Target, an acyl-CoA synthetase from Vibrio (possibly one domain of it): MRALTVLSAALLMSSAAFAGEMESIHTNQNAIFMSDAVATQAEAETLGAAYIEKLSATRDIDLAQSLPTPHRKIDRRSMSLDSTEMNVISEEADDGTMEYFAQVEIGYSYSYRDEK

Starting minibinder: QPPFLLENGRPVIAPEMLGDPPEDEDEWELFDEFRDEFEERFGRPLSFVEFFRRARREWREARARRRREREERQ

This is the structural model for those sequences.
Amino acid sequence: MRALTVLSAALLMSSAAFAGEMESIHTNQNAIFMSDAVATQAEAETLGAAYIEKLSATRDIDLAQSLPTPHRKIDRRSMSLDSTEMNVISEEADDGTMEYFAQVEIGYSYSYRDEK
Amino acid sequence: QPPFLLENGRPVIAPEMLGDPPEDEDEWELFDEFRDEFEERFGRPLSFVEFFRRARREWREARARRRREREERQ
């Protein structure tokens, strides 16, 4: 019984070298989430905190469901949530009552492939 | 007012806002095409509420149509 399978190991080494040659473009994005209108500042803070908690609990690969990705051919596994900052915005509604909104500024990033 | 997302003061679309998320790569390609075309066509809306209501309706119809087409090919 003769085993001549020793040559197969050399081919696996070229796979590792190839993995470093594909270039992706890394982009940093900023988006703003605006909540529902609510009657009080405290309610707006609750909505904003809940939104931030939801994003923070979202796995990186699932962030593309919640955040805009205006490029094609994105690597959804590369998405990363980098920062969140909440403010409460108040506005007077048409009927004279005050309305409040959570405004969450979101910094995030991902890579995509440029066909050019 | 329903919640919305902005980028540089313009409304932008993520799948969660539309309520019918893409479930496979074919639907992701459809979503990316839909988003680009819709935002280009309606990127300066008179009302953000109407913008997202239209996006939700049109996306649901486009996805439903694509799913029917795939079923008919089986």
């Amino acid at each position: 019984m003769r085993a001549l399978t020793v040559l197969s190991a050399a081919l696996l080494m070229s796979s590792a070298a190839f993995a470093g040659e594909m270039e992706s473009i890394h982009t940093n994005q900023n988006a703003i989430f605006m909540s529902d209108a609510v009657a009080t500042q405290a309610e707006a803070e609750t909505l904003g905190a809940a939104y931030i908690e939801k994003l923070s609990a979202t796995r990186d690969i699932d962030l593309a469901q919640s955040l805009p990705t205006p490029h094609r051919k994105i690597d959804r596994r590369s998405m990363s949530l980098d920062s969140t900052e909440m403010n409460v915005i108040s506005e007077e509604a048409d009927d004279g009552t005050m309305e409040y909104f959570a405004q969450v500024e979101i910094g995030y990033s991902y890579s995509y492939r440029d066909e050019k | 007012q329903p919640p919305f997302l902005l980028e540089n003061g313009r409304p932008v679309i993520a799948p969660e806002m539309l309520g019918d998320p893409p479930e496979d790569e074919d639907e992701w390609e459809l979503f990316d095409e839909f988003r680009d075309e819709f935002e280009e066509r309606f990127g300066r809306p008179l009302s953000f509420v109407e913008f997202f209501r239209r996006a939700r309706r049109e996306w649901r119809e486009a996805r439903a149509r694509r799913r029917r087409e795939r079923e008919e090919r089986q």

Every structure and outcome here is a computed prediction, with no affinity measurement behind it.

## Design 1: positions 4 and 25

Problem: Binder Phe4 lies against the target's Met34 and shares a backbone hydrogen bond with it, while Glu25 grazes the target's Arg76. What happens with tyrosine in place of Phe4 and aspartate in place of Glu25?

Solution: The design ranks higher and becomes the parent, the best so far and the base for further changes. Both residues keep their contacts, and binder Ala14 loses touch with target Pro68, so the contacts leave the gain unexplained.

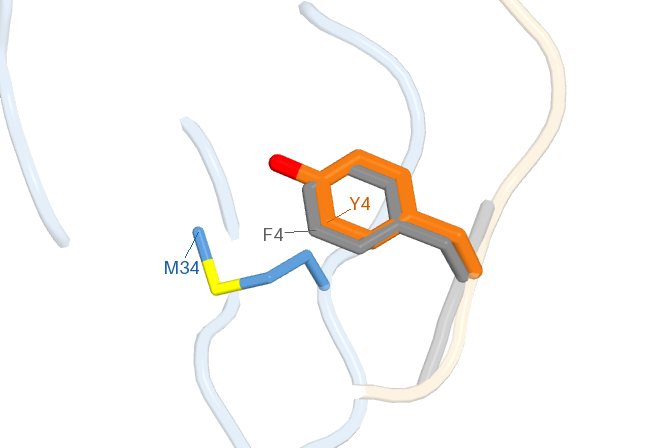
Tyrosine in place of Phe4 beside target Met34, with the old side chain gray, the new one orange and the target blue. Throughout, dashed lines are the polar contacts of just the one model drawn; the discussion ignores those that don't recur across predictions.

## Design 2: positions 1 and 5

Problem: Binder Gln1 brushes the target around Asp36, and Leu5, in the binder's strand, rests on target Phe33. How do methionine in place of Gln1 and isoleucine in place of Leu5 fare?

Solution: They are far inferior by the score, and no reliable complex emerges. Isoleucine branches nearer the backbone and may fit poorly here, though the methionine could also be responsible.

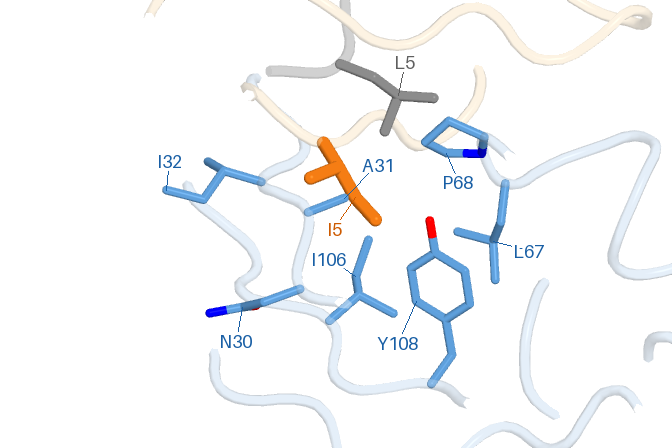
Isoleucine in place of Leu5, overlaid on the parent's pose near target Ile32, Leu67 and Pro68.

## Design 3: positions 5 and 14

Problem: Binder Leu5 meets target Phe33, and Ala14 meets target Ser66 and Leu67. What about asparagine in place of Leu5 and valine in place of Ala14?

Solution: This ranks far lower, with no dependable placement of the binder. Putting a polar amide at a hydrophobic contact is a plausible cause.

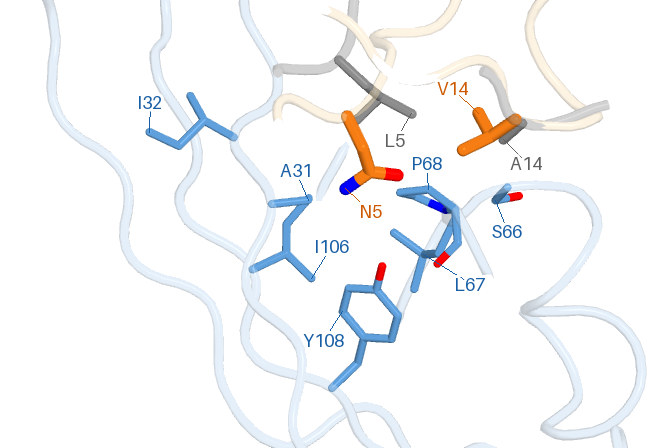
Asparagine in place of Leu5 and valine in place of Ala14, overlaid on the parent's pose near target Ile32, Ser66 and Leu67.

## Design 4: positions 14, 16 and 32

Problem: Binder Ala14 touches target Ser66 and Leu67. Glu16 forms a salt bridge with target Lys54 and hydrogen bonds with Ser66 and the Gln65 backbone, while Asp32 leans on target Arg72. What follows from valine in place of Ala14, aspartate in place of Glu16 and glutamate in place of Asp32?

Solution: The combination is predicted to be very harmful. The binder's position is too uncertain to show why.

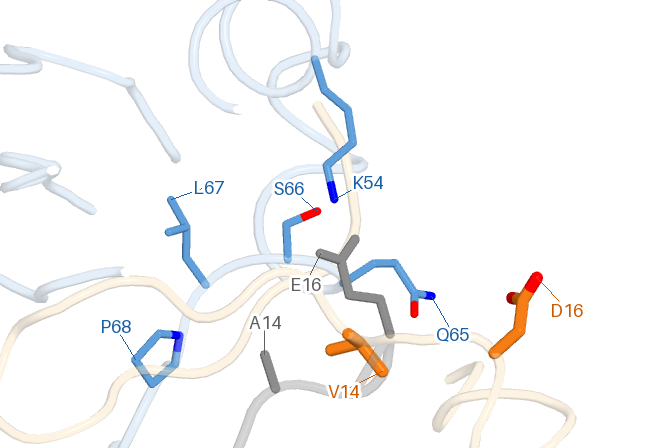
Valine in place of Ala14 and aspartate in place of Glu16, overlaid on the parent's pose near target Lys54, Ser66 and Leu67.

## Design 5: positions 7, 14 and 16

Problem: Binder Glu7 skims target Gln29 and Asn30, while Ala14 and Glu16 flank target Ser66. How does leucine in place of Glu7 do alongside valine in place of Ala14 and aspartate in place of Glu16?

Solution: Superior by the score, this becomes the parent. Leu7 settles against target Ala31, Pro68 and Pro70, Val14 reaches Pro68, and Asp16 keeps the Lys54 salt bridge. Covering that nonpolar patch probably helps. Evidently Val14 and Asp16 are tolerable in this setting.

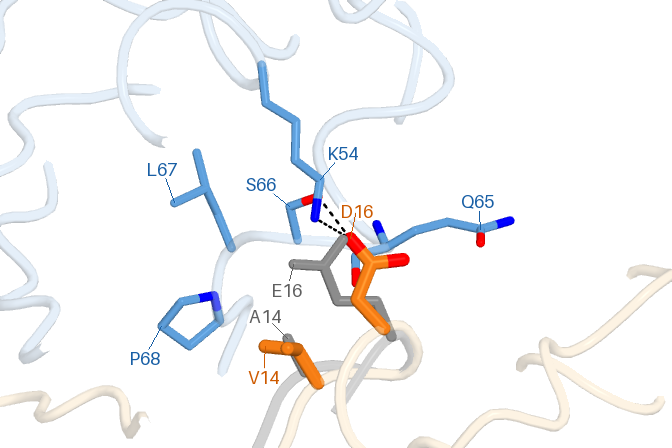
Valine in place of Ala14 and aspartate in place of Glu16, with target Lys54, Ser66 and Pro68.

## Design 6: positions 4 and 16

Problem: Binder Tyr4 pairs with target Met34, and Asp16 with target Lys54. Does it matter if phenylalanine returns in place of Tyr4 and glutamate in place of Asp16?

Solution: The changes are predicted to be harmless, ranking about level, and the parent stays. The backbone bonds and salt bridge survive, suggesting that neither the hydroxyl nor the acid's length is critical.

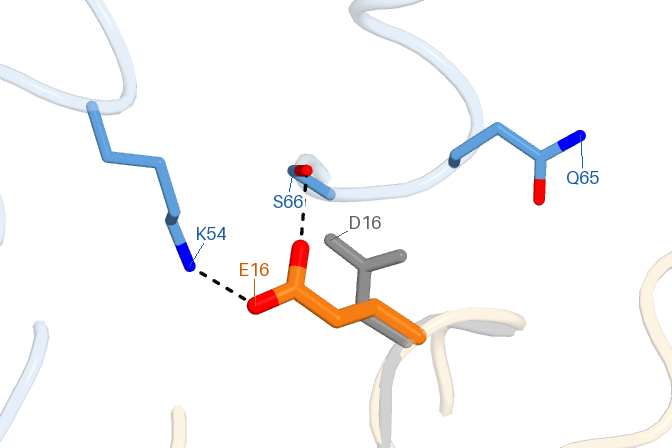
Glutamate in place of Asp16, with target Lys54, Gln65 and Ser66.

## Design 7: positions 7, 28 and 36

Problem: Binder Leu7 covers target Ala31, Pro68 and Pro70. In the helix, Trp28 lies on target Ala64, Gln65 and Arg76, and Asp36 pairs with target Arg72. What about tryptophan in place of Leu7, phenylalanine in place of Trp28 and glutamine in place of Asp36?

Solution: The design ranks much lower. Phe28 keeps the same partners, but Trp7 trades Ala31 for a hydrogen bond to target Gln29, and neutral Gln36 loses the salt bridge. Binder Arg35 also releases the backbone of target Thr69. Any of these losses could contribute.

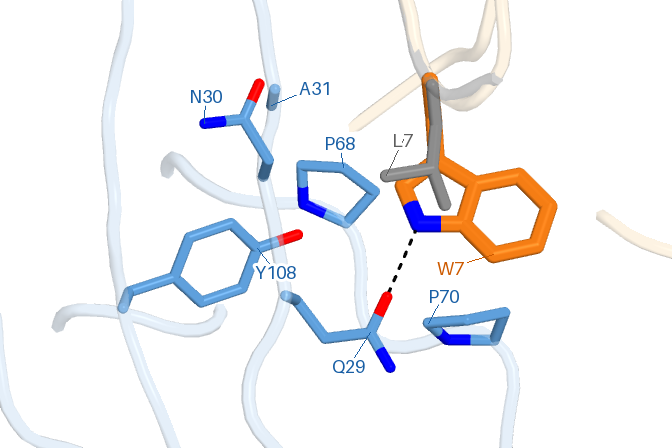
Tryptophan in place of Leu7, with target Gln29, Ala31, Pro68 and Pro70.

## Design 8: positions 2 and 14

Problem: Binder Pro2 just reaches target Asp36, and Val14 sits against target Ser66, Leu67 and Pro68. What do glutamate in place of Pro2 and serine in place of Val14 do?

Solution: They are predicted to be harmful. Ser14 gains a hydrogen bond to the Ser66 backbone, but both it and binder Leu7 lose Pro68. Nonpolar cover may be worth more than that bond, and Glu2 also brings like charge near the target's Asp36.

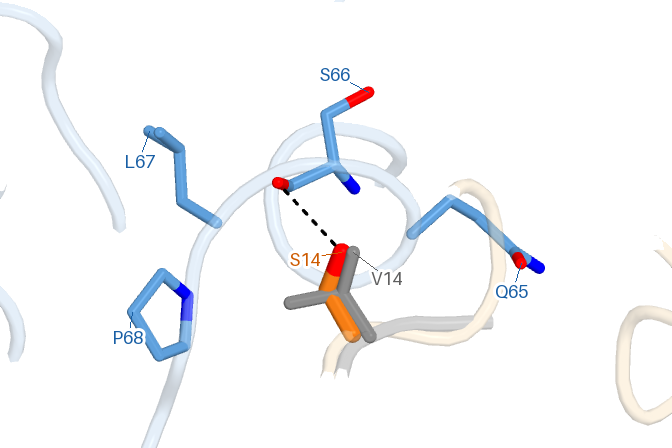
Serine in place of Val14, with target Ser66, Leu67 and Pro68.

## Design 9: positions 3, 22 and 33

Problem: Binder Pro3 nestles against target Phe33, Ser35 and Asp36, while Pro22 and Glu33 only graze target Gln65 and Arg72, respectively. How do leucine in place of Pro3, alanine in place of Pro22 and phenylalanine in place of Glu33 fare?

Solution: The result is far inferior by the score and yields no trustworthy pose. Removing the prolines may loosen the binder's loops, but no change is isolated.

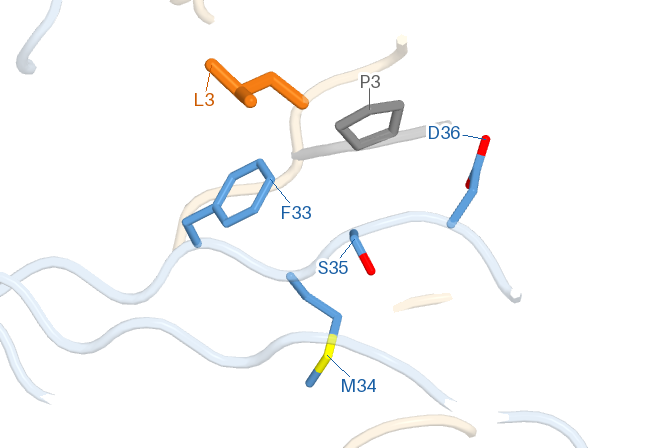
Leucine in place of Pro3, with target Phe33, Ser35 and Asp36.

## Design 10: positions 17 and 32

Problem: Binder Met17 has no lasting target contact, and Asp32 leans on target Arg72. What comes of glutamine in place of Met17 and glutamate in place of Asp32?

Solution: The pair is predicted to be helpful and gives the next parent. Glu32 keeps Arg72 and hydrogen bonds to the backbone of target Lys73, while binder Arg35 gains a bond to the backbone of target His71. Glutamate's longer reach is a likely reason, although Gln17 may help indirectly. Glu32 also appears in design 4, so that result seems to depend on the combination.

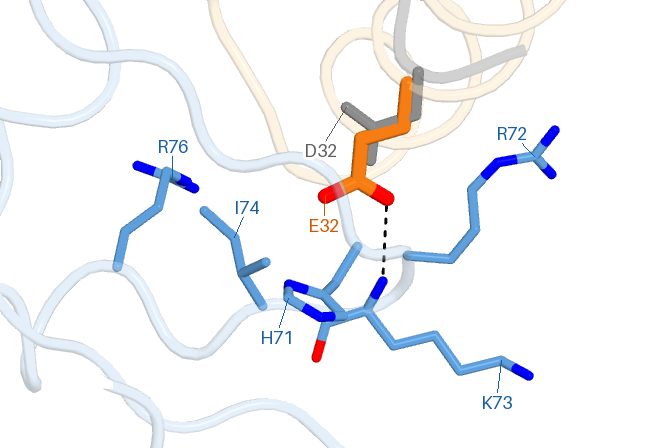
Glutamate in place of Asp32, with target His71, Arg72 and Lys73.

## Design 11: positions 15 and 21

Problem: Binder Pro15 rests on target Gln65, which Pro21 touches only lightly. What about serine in place of Pro15 and threonine in place of Pro21?

Solution: This ranks far below the parent, with no well-defined complex. Proline restricts the backbone, so these residues may hold the loop in shape.

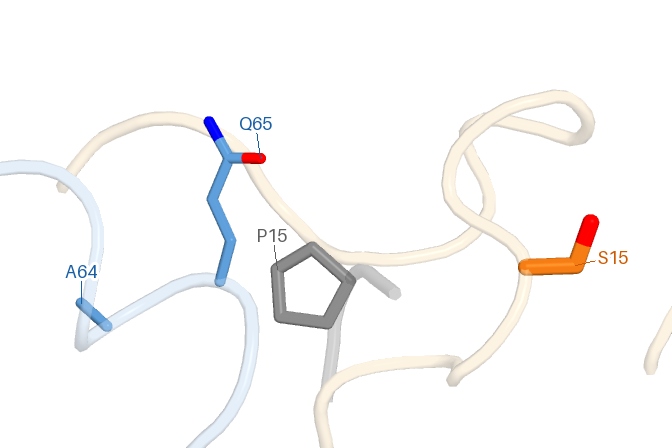
Serine in place of Pro15, overlaid on the parent's pose near target Ala64 and Gln65.

## Design 12: positions 7 and 14

Problem: Binder Leu7 covers target Ala31, Pro68 and Pro70, and Val14 spans target Gln65 through Pro68. How do tyrosine in place of Leu7 and alanine in place of Val14 compare?

Solution: They are inferior by the score. Like tryptophan, Tyr7 hydrogen bonds to target Gln29 and gives up Ala31, while Ala14 falls short of Gln65 and Pro68. Medium aliphatic side chains seem to fill this patch better.

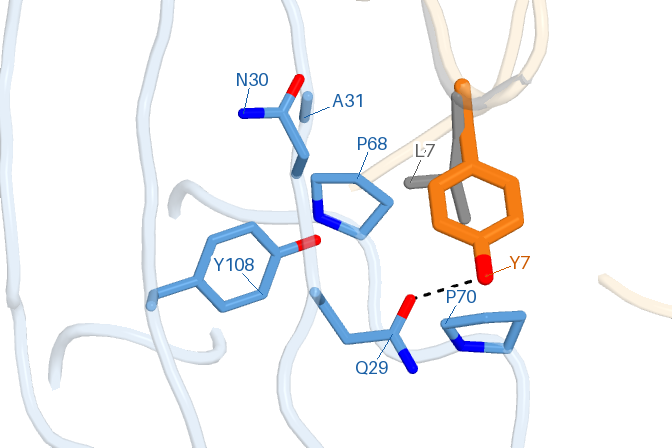
Tyrosine in place of Leu7, with target Gln29, Ala31, Pro68 and Pro70.

## Design 13: positions 3 and 14

Problem: Binder Pro3 meets target Phe33, Ser35 and Asp36, and Val14 lines target Gln65 through Pro68. What happens with histidine in place of Pro3 and phenylalanine in place of Val14?

Solution: The ranking falls sharply. His3 retains only Phe33, Phe14 only Ser66, and binder Asp16 loses its salt bridge to target Lys54. The bulky phenyl ring may push the loop out of position.

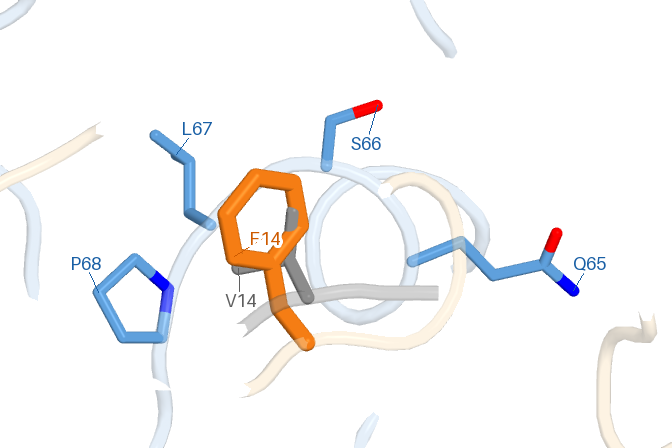
Phenylalanine in place of Val14, with target Gln65, Ser66, Leu67 and Pro68.

## Design 14: positions 15 and 33

Problem: Binder Pro15 touches target Gln65, and Glu33 brushes target Arg72. What is the effect of tyrosine in place of Pro15 and tyrosine in place of Glu33?

Solution: The design ranks lower. Tyr15 adds a backbone hydrogen bond to Gln65, but binder Val14 and Trp28 lose that residue, and Asp16 parts from target Lys54. The loop probably shifts without its proline.

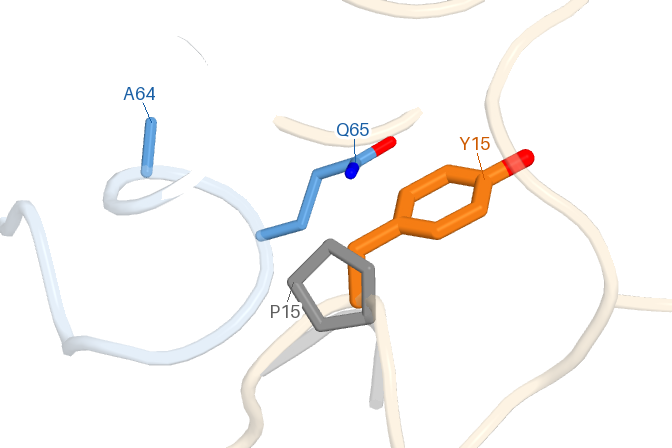
Tyrosine in place of Pro15, with target Ala64 and Gln65.

## Design 15: positions 4 and 32

Problem: Binder Tyr4 pairs with target Met34, and Glu32 engages target Arg72 and the Lys73 backbone. What about phenylalanine in place of Tyr4 and tyrosine in place of Glu32?

Solution: These changes are predicted to be harmful. Phe4 keeps its contacts, whereas Tyr32 abandons both partners for target Ile74. Since Phe4 appears harmless in design 6, losing the acid beside this basic loop is the likelier cause.

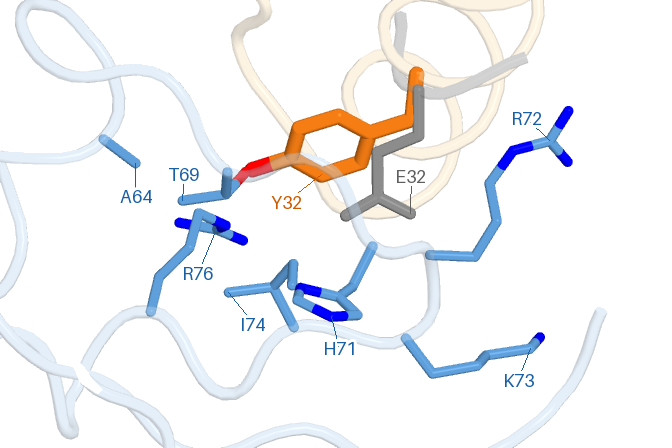
Tyrosine in place of Glu32, with target Arg72, Lys73 and Ile74.

## Design 16: positions 12 and 36

Problem: Binder Val12 sits on target Pro68, and Asp36 forms a salt bridge with target Arg72. How do glutamate in place of Val12 and tyrosine in place of Asp36 fare?

Solution: By the score, they are greatly inferior. Both still touch their partners, but Glu12 puts charge against a nonpolar ring and Tyr36 cannot form the salt bridge. Either mismatch could be costly.

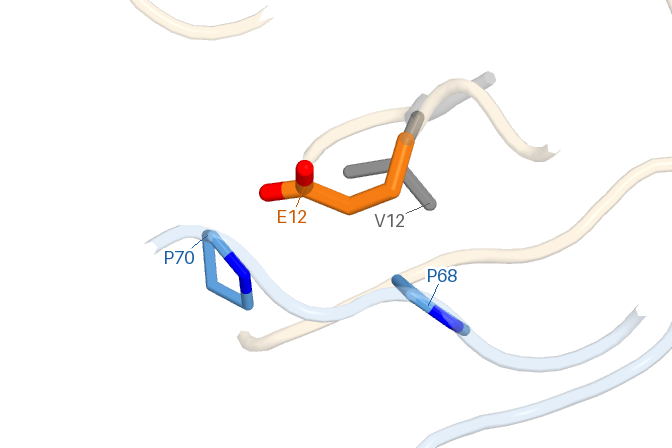
Glutamate in place of Val12, with target Pro68 and Pro70.

## Design 17: positions 5 and 35

Problem: Binder Leu5 contacts target Phe33. Arg35 hydrogen bonds to the backbone of target Thr69 and His71, despite the like charge of target Arg72 nearby. What follows from methionine in place of Leu5 and threonine in place of Arg35?

Solution: The design ranks far lower. Met5 extends to target Ile32 and Pro68, but short Thr35 makes no stable contact. Arginine's backbone bonds may well outweigh its repulsion, though methionine is not cleared.

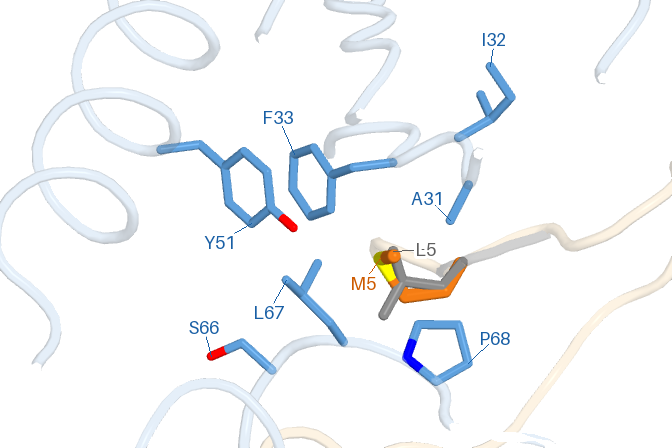
Methionine in place of Leu5, with target Ile32, Phe33 and Pro68.

## Design 18: positions 12 and 32

Problem: Binder Val12 touches target Pro68, and Glu32 reaches target Arg72 and Lys73. What about leucine in place of Val12 and aspartate in place of Glu32?

Solution: The pair is predicted to be strongly harmful. Leu12 adds target Pro70, while Asp32 leaves its partners for target Arg76, which loses the salt bridge it has with binder Asp25 in the parent. The shorter acid may disrupt this network, or leucine may crowd the patch.

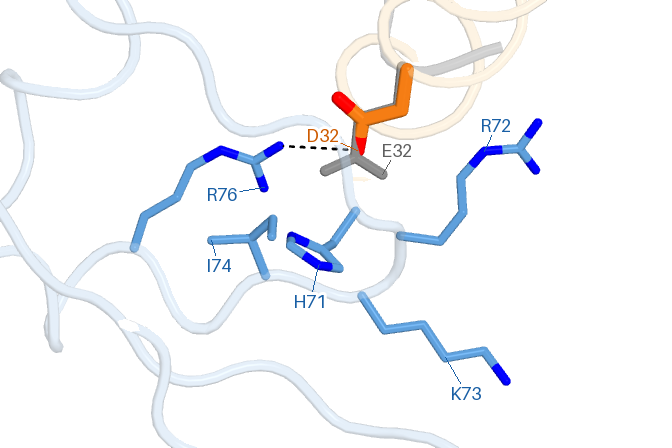
Aspartate in place of Glu32, with target Arg72, Lys73 and Arg76.

## Design 19: positions 4 and 15

Problem: Binder Tyr4 lies along target Met34, and Pro15 against target Gln65. How do tryptophan in place of Tyr4 and histidine in place of Pro15 do?

Solution: They rank much lower. Trp4 keeps Met34 and His15 gains a backbone bond to Gln65, but binder Val14 loses Gln65 and Asp16 loses target Lys54. The resemblance to design 14 points toward the missing proline.

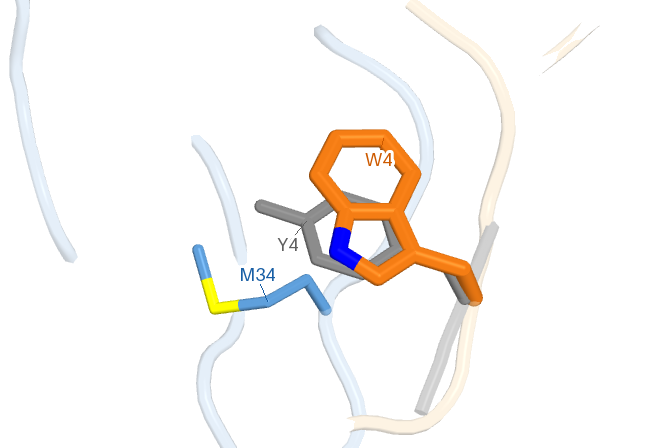
Tryptophan in place of Tyr4, beside target Met34.

## What this target wants

Design 10 is the overall best, carrying the changes from designs 1, 5 and 10. It ranks far above the start, and its interface is predicted with confidence.

Final sequence: QPPYLLLNGRPVIVPDQLGDPPEDDDEWELFEEFRDEFEERFGRPLSFVEFFRRARREWREARARRRREREERQ

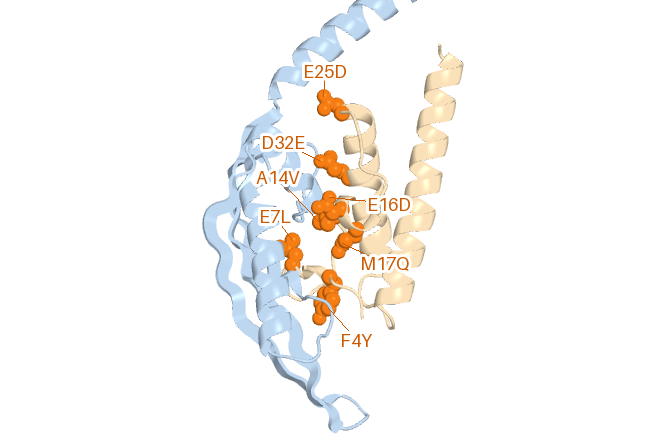
The final complex, with the target pale blue, the binder pale orange and side chains that differ from the start as orange spheres.

The predictions favor a binder strand whose residues 4 and 6 bond to the backbone of target Met34 and Ile32, with tyrosine or phenylalanine at 4, and Pro3 and Leu5 against target Phe33. Around target Pro68, they favor modest aliphatic side chains: binder Leu7, Val12 and Val14. Binder Pro15 followed by either acid at 16 appears to preserve the salt bridge to target Lys54.

On the binder's helix, they favor Trp28 against target Ala64, Gln65 and Arg76, and acids facing the target's arginines: Asp25 for Arg76, and Glu32 and Asp36 for Arg72. Binder Arg35 supplies hydrogen bonds to the neighboring target backbone.

Designs rank lower when they replace the loop prolines or Leu5, put aromatic rings at 7 or 14, make 12 or 14 polar, shorten 32 or 35, or remove the acid at 32 or 36. Because every change is tested with others, these preferences remain inferences.